The binder covers a surface formed mostly by the target's strands, with helical and loop residues alongside. Positively charged side chains mingle there with aromatic and other hydrophobic ones. The target is a DUF4258 domain-containing protein from Candidatus Kaiserbacteria, possibly a single domain of it.

Target sequence: MNIFFTDHVREKIRERGIAIAKIDETVHHSEFTRATYNGREERHKKFGKNYLMVVVRQERGALIVITAHWVGKLPKE

Starting design, a 68-residue minibinder: MEIPDEDEEYYPEIHGDPKGNPALLFDHKDGTATVRYRGREYRFKNFFDANDFVYKLEREAQREAAAQ

Predicted complex (target, then binder):
Amino acid sequence: MNIFFTDHVREKIRERGIAIAKIDETVHHSEFTRATYNGREERHKKFGKNYLMVVVRQERGALIVITAHWVGKLPKE
Amino acid sequence: MEIPDEDEEYYPEIHGDPKGNPALLFDHKDGTATVRYRGREYRFKNFFDANDFVYKLEREAQREAAAQ
């Protein structure tokens, strides 16, 4: 499955100190995944004390990265 | 209320909201963050606190839905 980033998202993840490799790890090895608004999906993986949350949407056999953020806990926590 | 164009990339679902209203979660360049939900705006000193607040909104909505 191909993972795509818009120019806008690339700028935002760089500003947030998020490496593309960590997004790739999170997308493929999520520790917690749930559906979210507008057909999107949240995928979470822990790196140190924080989780990386990656919001994606599947489209035409590709996975589009909508956004990614560092978060302190999972929704269930 | 206007949504800043550079910050509108994330619309967390609030599970339990009876009309399916999402929140809008903004991460500002100065490090602060904003949540908009059901016509109200909430400001936070950082994205972590804003995201924690979104989880709180969700828990509250789920409690209300369960109390029917």
């Amino acid at each position: 499955m191909n993972i795509f980033f818009t120019d806008h998202v690339r700028e935002k993840i760089r500003e947030r100190g998020i490496a593309i490799a960590k997004i790739d790890e999170t997308v493929h090895h999520s520790e917690f995944t749930r559906a979210t608004y507008n057909g999107r999906e949240e995928r979470h993986k822990k790196f140190g004390k924080n989780y990386l949350m990656v919001v994606v949407r599947q489209e035409r056999g590709a996975l589009i990265v909508i956004t990614a953020h560092w978060v302190g806990k999972l929704p269930k926590e | 209320m206007e949504i800043p164009d550079e910050d509108e990339e994330y619309y967390p679902e609030i599970h339990g909201d009876p009309k399916g209203n999402p929140a809008l979660l903004f991460d500002h360049k100065d490090g602060t963050a904003t949540v908009r939900y059901r016509g109200r705006e909430y400001r936070f000193k950082n994205f972590f606190d804003a995201n924690d607040f979104v989880y709180k909104l969700e828990r509250e909505a789920q409690r209300e839905a369960a109390a029917q």

All structures and binding effects described here are computed, not measured. Each trial edits the working design, the best one so far.

## Trial 1

Problem: Binder loop residue Gly20 grazes target Tyr37. What does Gly20Met do?

Solution: It is computed to be strongly unfavorable. No reliable pose emerges, so contacts cannot explain why. The loop may need glycine's small size or backbone freedom.

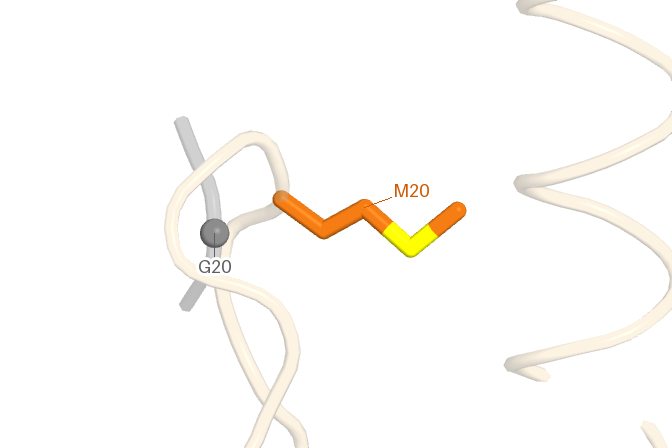
Gly20Met laid onto the earlier pose, with old in gray and new in orange; target residues, blue in other close-ups, are too distant to draw. These views use one predicted model apiece and draw its polar contacts as dashes; only those that persist from model to model count as bonds in the text.

## Trial 2

Problem: How does Phe47Ala, in the binder's helix, fare?

Solution: The computed effect is very unfavorable. Phe47 rests against target His69, whereas the variant cannot be placed with confidence. Alanine probably removes a useful contact between rings.

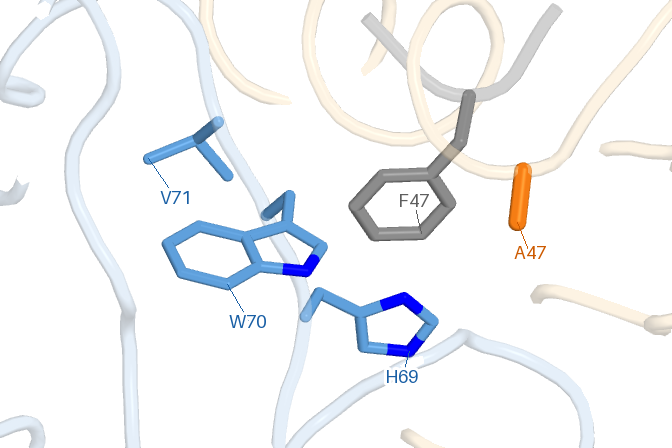
Phe47Ala with target His69, Trp70 and Val71.

## Trial 3

Problem: What follows from Glu13Lys/Asp27Phe/Phe47Val, spanning the binder's loop, strand and helix?

Solution: The combination is computed to be unfavorable. Lys13 loses glutamate's hydrogen bond to the target's Tyr37 backbone and its packing against Thr36. Phe27 touches target Arg16 but cannot keep the salt bridge, while Val47 still meets target His69. Losing the charge pair may outweigh contacts gained elsewhere, though no edit is isolated.

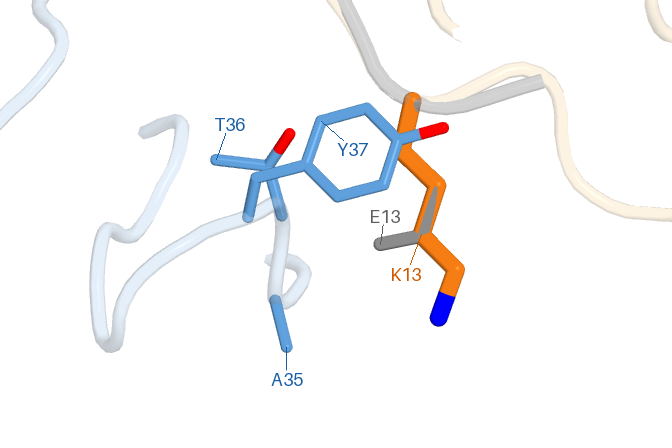
Glu13Lys with target Ala35, Thr36 and Tyr37.

## Trial 4

Problem: What happens with Asp27Asn/Asp52Tyr/Glu58Trp, in the binder's strand and helix?

Solution: This set is computed to be highly unfavorable. Asp27 and Glu58 form salt bridges with target Arg16 and Arg34, and Asp52 lies against target Lys73. The variant has no dependable pose, plausibly because this basic surface needs acidic partners.

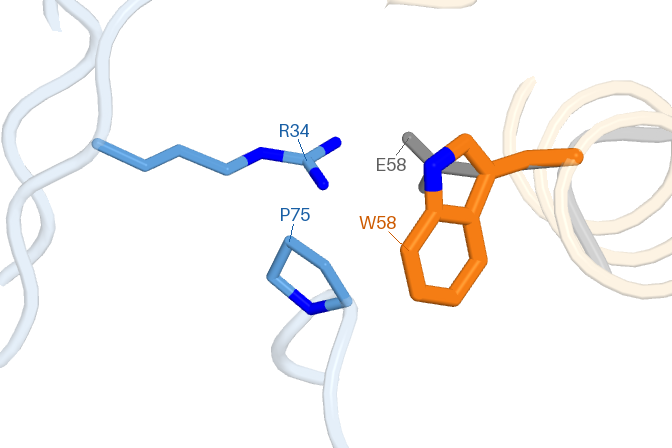
Glu58Trp laid onto the earlier pose, with target Arg34 and Pro75.

## Trial 5

Problem: How does the loop edit Glu13Ala fare?

Solution: It is computed to be favorable and joins the working design. Alanine gives up the hydrogen bond to target Tyr37 but keeps its backbone bond to target Thr36 and packs against both. A small side chain apparently suffices, though the contacts do not explain the gain.

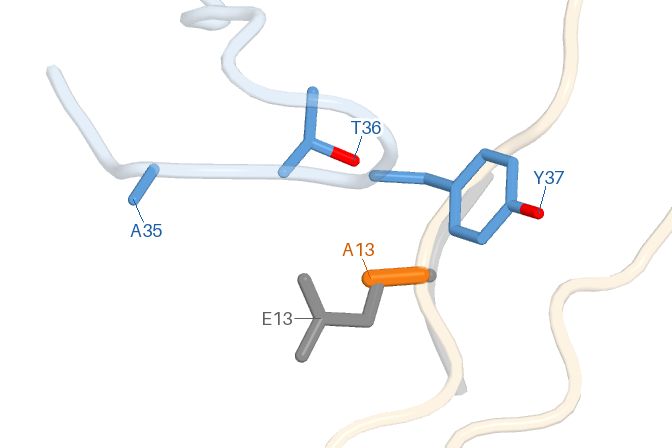
Glu13Ala with target Ala35, Thr36 and Tyr37.

## Trial 6

Problem: What does Ala13Phe do at the same position?

Solution: Phenylalanine is computed to be strongly unfavorable. Contacts with target Thr36 and Tyr37 are unchanged and offer no explanation. Perhaps the loop accommodates a bulky ring poorly.

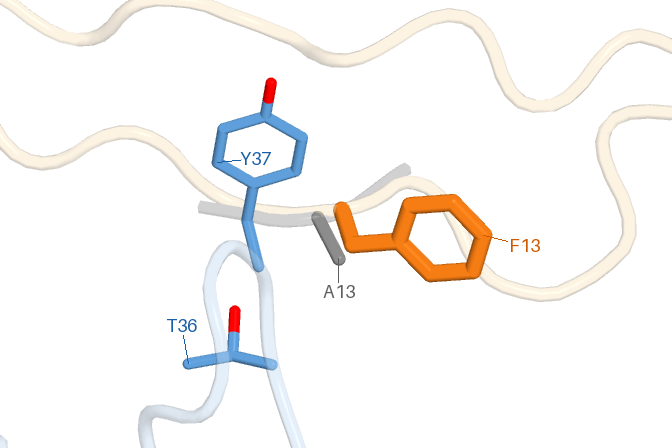
Ala13Phe with target Thr36 and Tyr37.

## Trial 7

Problem: What comes of the loop edits Asp7Glu/Glu8Leu/Tyr11Glu?

Solution: Together they are computed to be strongly favorable, and all enter the working design. Position 11 trades packing against target Tyr37 for a salt bridge with target Arg40. Glu7 and Leu8 make no lasting contact, whereas Glu8 touched target His8. Elsewhere, binder Asp27 stops packing against target His69, while binder Glu9 gains a salt bridge to target Arg16, plus a hydrogen bond and packing with target Thr67. The new charge pairs probably help, but no single edit can take the credit.

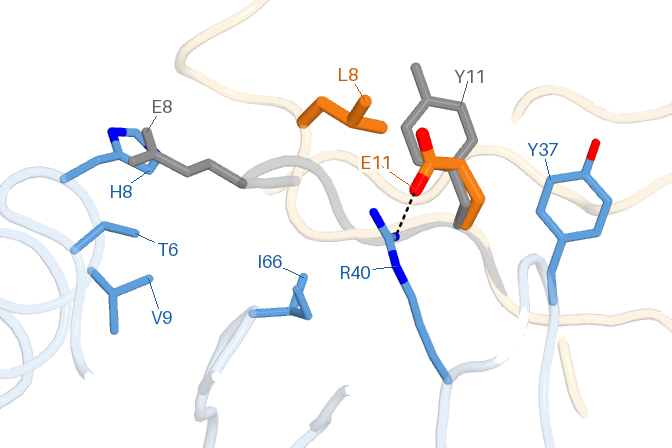
Tyr11Glu and Glu8Leu with target residues including His8, Tyr37 and Arg40.

## Trial 8

Problem: How does Glu9Val/Phe47Thr/Phe48Ile, in the loop and helix, compare?

Solution: It is computed to be far less favorable. The variant has no trustworthy pose. Valine cannot reproduce Glu9's bonds to target Arg16 and Thr67, and the helix loses rings that cover target Asn50 and His69 through Gly72. Any of these losses could matter.

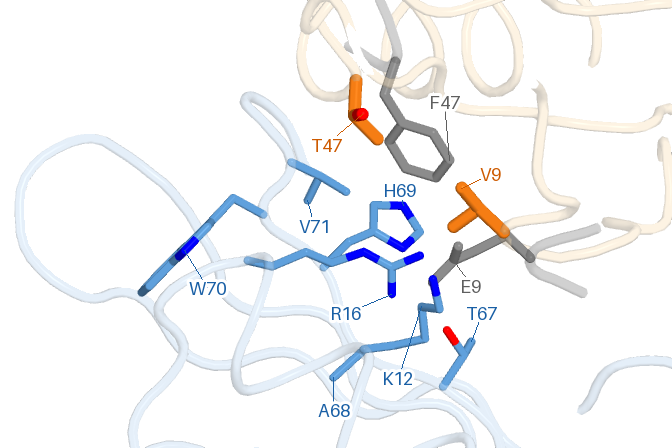
Glu9Val and Phe47Thr with target residues including Arg16, Thr67 and His69.

## Trial 9

Problem: What does Glu9Phe do on its own?

Solution: The computed result is very unfavorable. The ring lies against target Arg16, Met53, Thr67, Ala68 and His69, but glutamate's salt bridge and hydrogen bond disappear. Broader packing seems a poor substitute for these polar interactions.

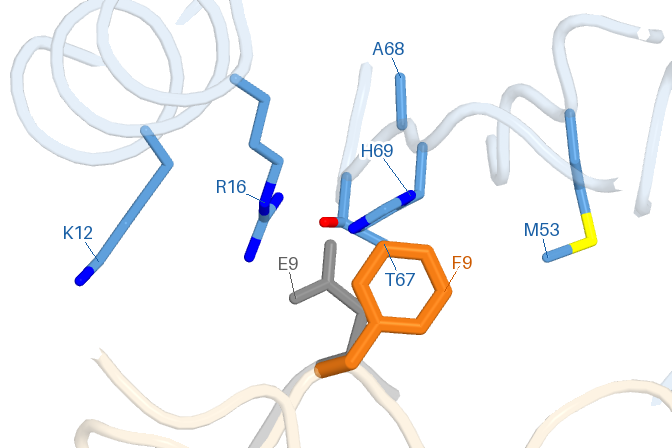
Glu9Phe with target residues including Arg16, Met53 and Thr67.

## Trial 10

Problem: What results from Glu6Tyr/Asp27Gly/Phe48Gln, across loop, strand and helix?

Solution: These edits are computed to be strongly unfavorable. Position 6 has little contact to lose. Gly27, however, drops aspartate's bonds to target Arg16 and His69, and Gln48 retains only Val71 from the target patch under Phe48. Binder Glu9 also loses packing. The changes at 27 and 48 are the likelier causes.

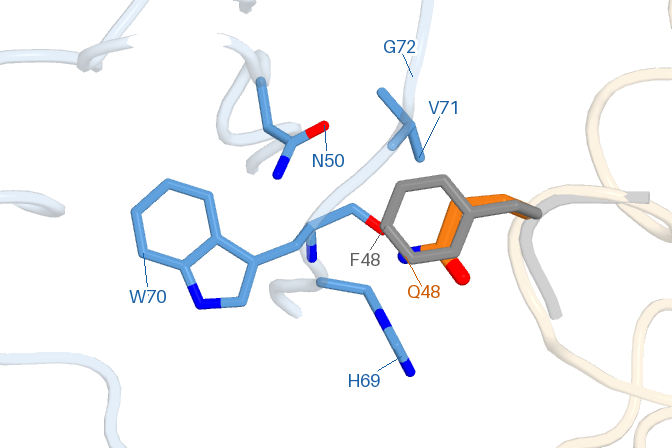
Phe48Gln with target Asn50 and His69 through Gly72.

## Trial 11

Problem: How does the loop respond to Glu6Phe/Glu7Arg/Tyr10Gln?

Solution: The change is computed to be highly unfavorable. Tyr10 hydrogen-bonds to target Glu42 and nestles against target Met53, Val55 and Thr67, while Gln10 merely brushes target His8. Phe6 finds target Ile64 and Arg7 holds nothing steadily. The pose shifts and binder Glu9 loses contacts, suggesting that tyrosine anchors the loop.

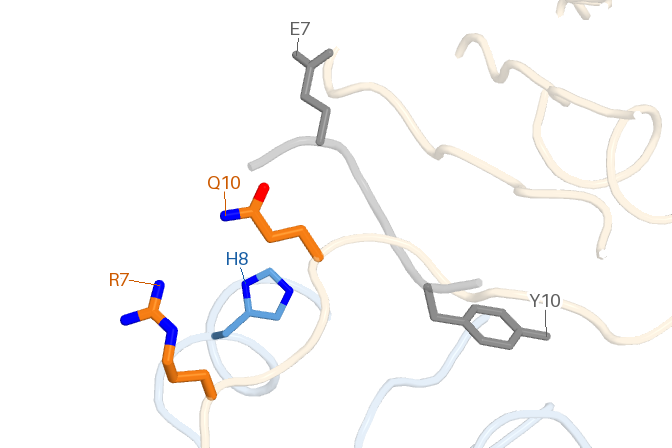
Tyr10Gln and Glu7Arg with target His8, the old binder laid onto the new pose.

## Trial 12

Problem: What about Glu7Arg/Glu9Tyr/Tyr10Trp in the same loop?

Solution: Its computed effect is strongly unfavorable, and the pose is uncertain. Tyr9 lacks the charge that pairs with target Arg16, and Trp10 lacks the hydroxyl suited to target Glu42. Either may contribute, as may the charge reversal at position 7 near a basic surface.

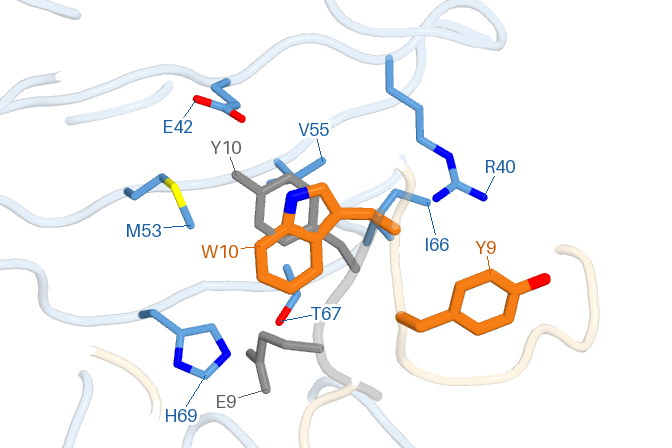
Tyr10Trp and Glu9Tyr with target residues including Glu42, Met53 and Thr67.

## Trial 13

Problem: How does Phe48His fare in the helix?

Solution: Histidine is computed to be unfavorable. It adds a hydrogen bond to the target's Trp70 backbone but packs only against Val71, where phenylalanine also covers target Asn50, Trp70 and Gly72. The larger, nonpolar ring appears to fit better.

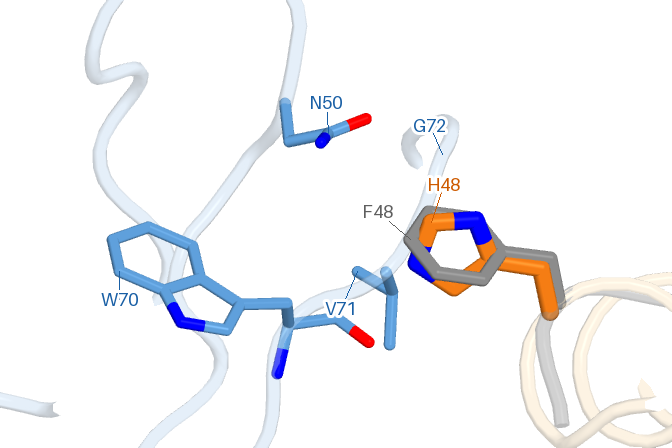
Phe48His with target Asn50, Trp70, Val71 and Gly72.

## Trial 14

Problem: What does Arg59Lys do farther along the helix?

Solution: It is computed to be roughly neutral, and the working design keeps arginine. Arg59 has no persistent target contact, and lysine only skims target Pro75 and Glu77. Keeping the charge at a peripheral site probably changes little.

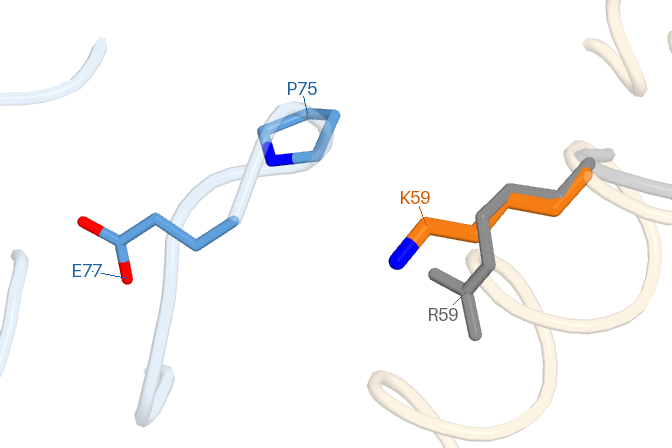
Arg59Lys with target Pro75 and Glu77.

## Trial 15

Problem: What is the effect of Phe48Ser?

Solution: Serine is computed to be unfavorable. It hydrogen-bonds to the backbone of target Gly72, and binder Phe47 now reaches target Val71, but all of Phe48's packing is gone. As with histidine, a new polar bond seems unable to repay that loss.

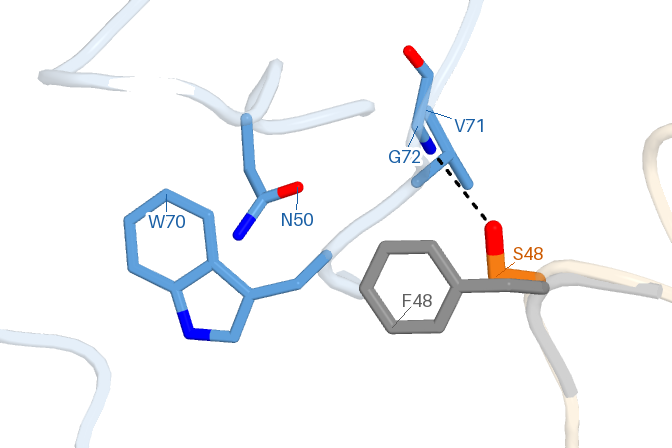
Phe48Ser with target Asn50, Trp70, Val71 and Gly72.

## Trial 16

Problem: How does the loop edit His15Phe turn out?

Solution: The swap is computed to be unfavorable. His15 leans on target Arg34 and hydrogen-bonds to the backbone of target Ala35, whereas phenylalanine makes only glancing contact nearby. Histidine's ring nitrogen probably holds it in place.

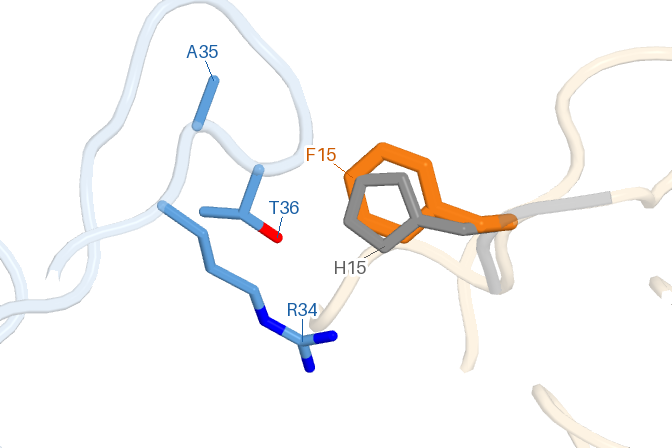
His15Phe with target Arg34, Ala35 and Thr36.

## What the target wants

The best design carries Asp7Glu/Glu8Leu/Tyr11Glu/Glu13Ala, from trials 5 and 7. It is computed to be far more favorable than the start, with a confidently predicted interface.

Final sequence: MEIPDEELEYEPAIHGDPKGNPALLFDHKDGTATVRYRGREYRFKNFFDANDFVYKLEREAQREAAAQ

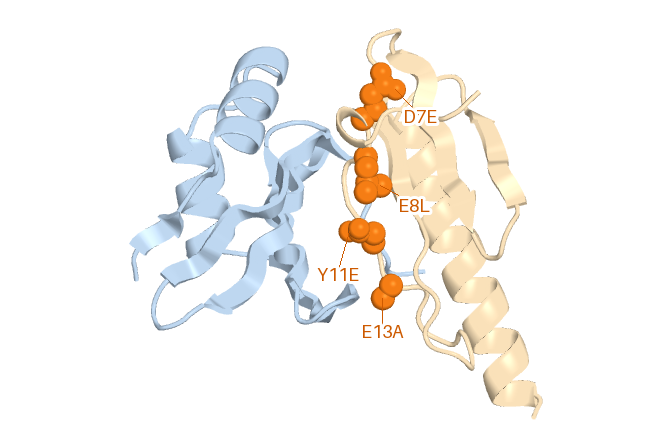
The final complex, with the target pale blue, the binder pale orange and side chains that differ from the start as orange spheres.

The predictions favor acidic binder residues facing the target's arginines: Glu9 and Asp27 at Arg16, Glu11 at Arg40, and Glu58 at Arg34. Of these, only Glu9 is tested alone. They also favor aromatic packing, with binder Tyr10 over target Met53 and Val55, and binder Phe47 and Phe48 along target His69 through Gly72. Binder Tyr55, never edited, extends that cover to target Lys73 through Pro75.

In the binder's loops, the predictions prefer a small alanine at 13, a hydrogen-bonding histidine at 15 and glycine at 20. They argue against adding bulk at 13 or 20, shrinking the rings at 47 and 48, or trading salt bridges for hydrophobic contact.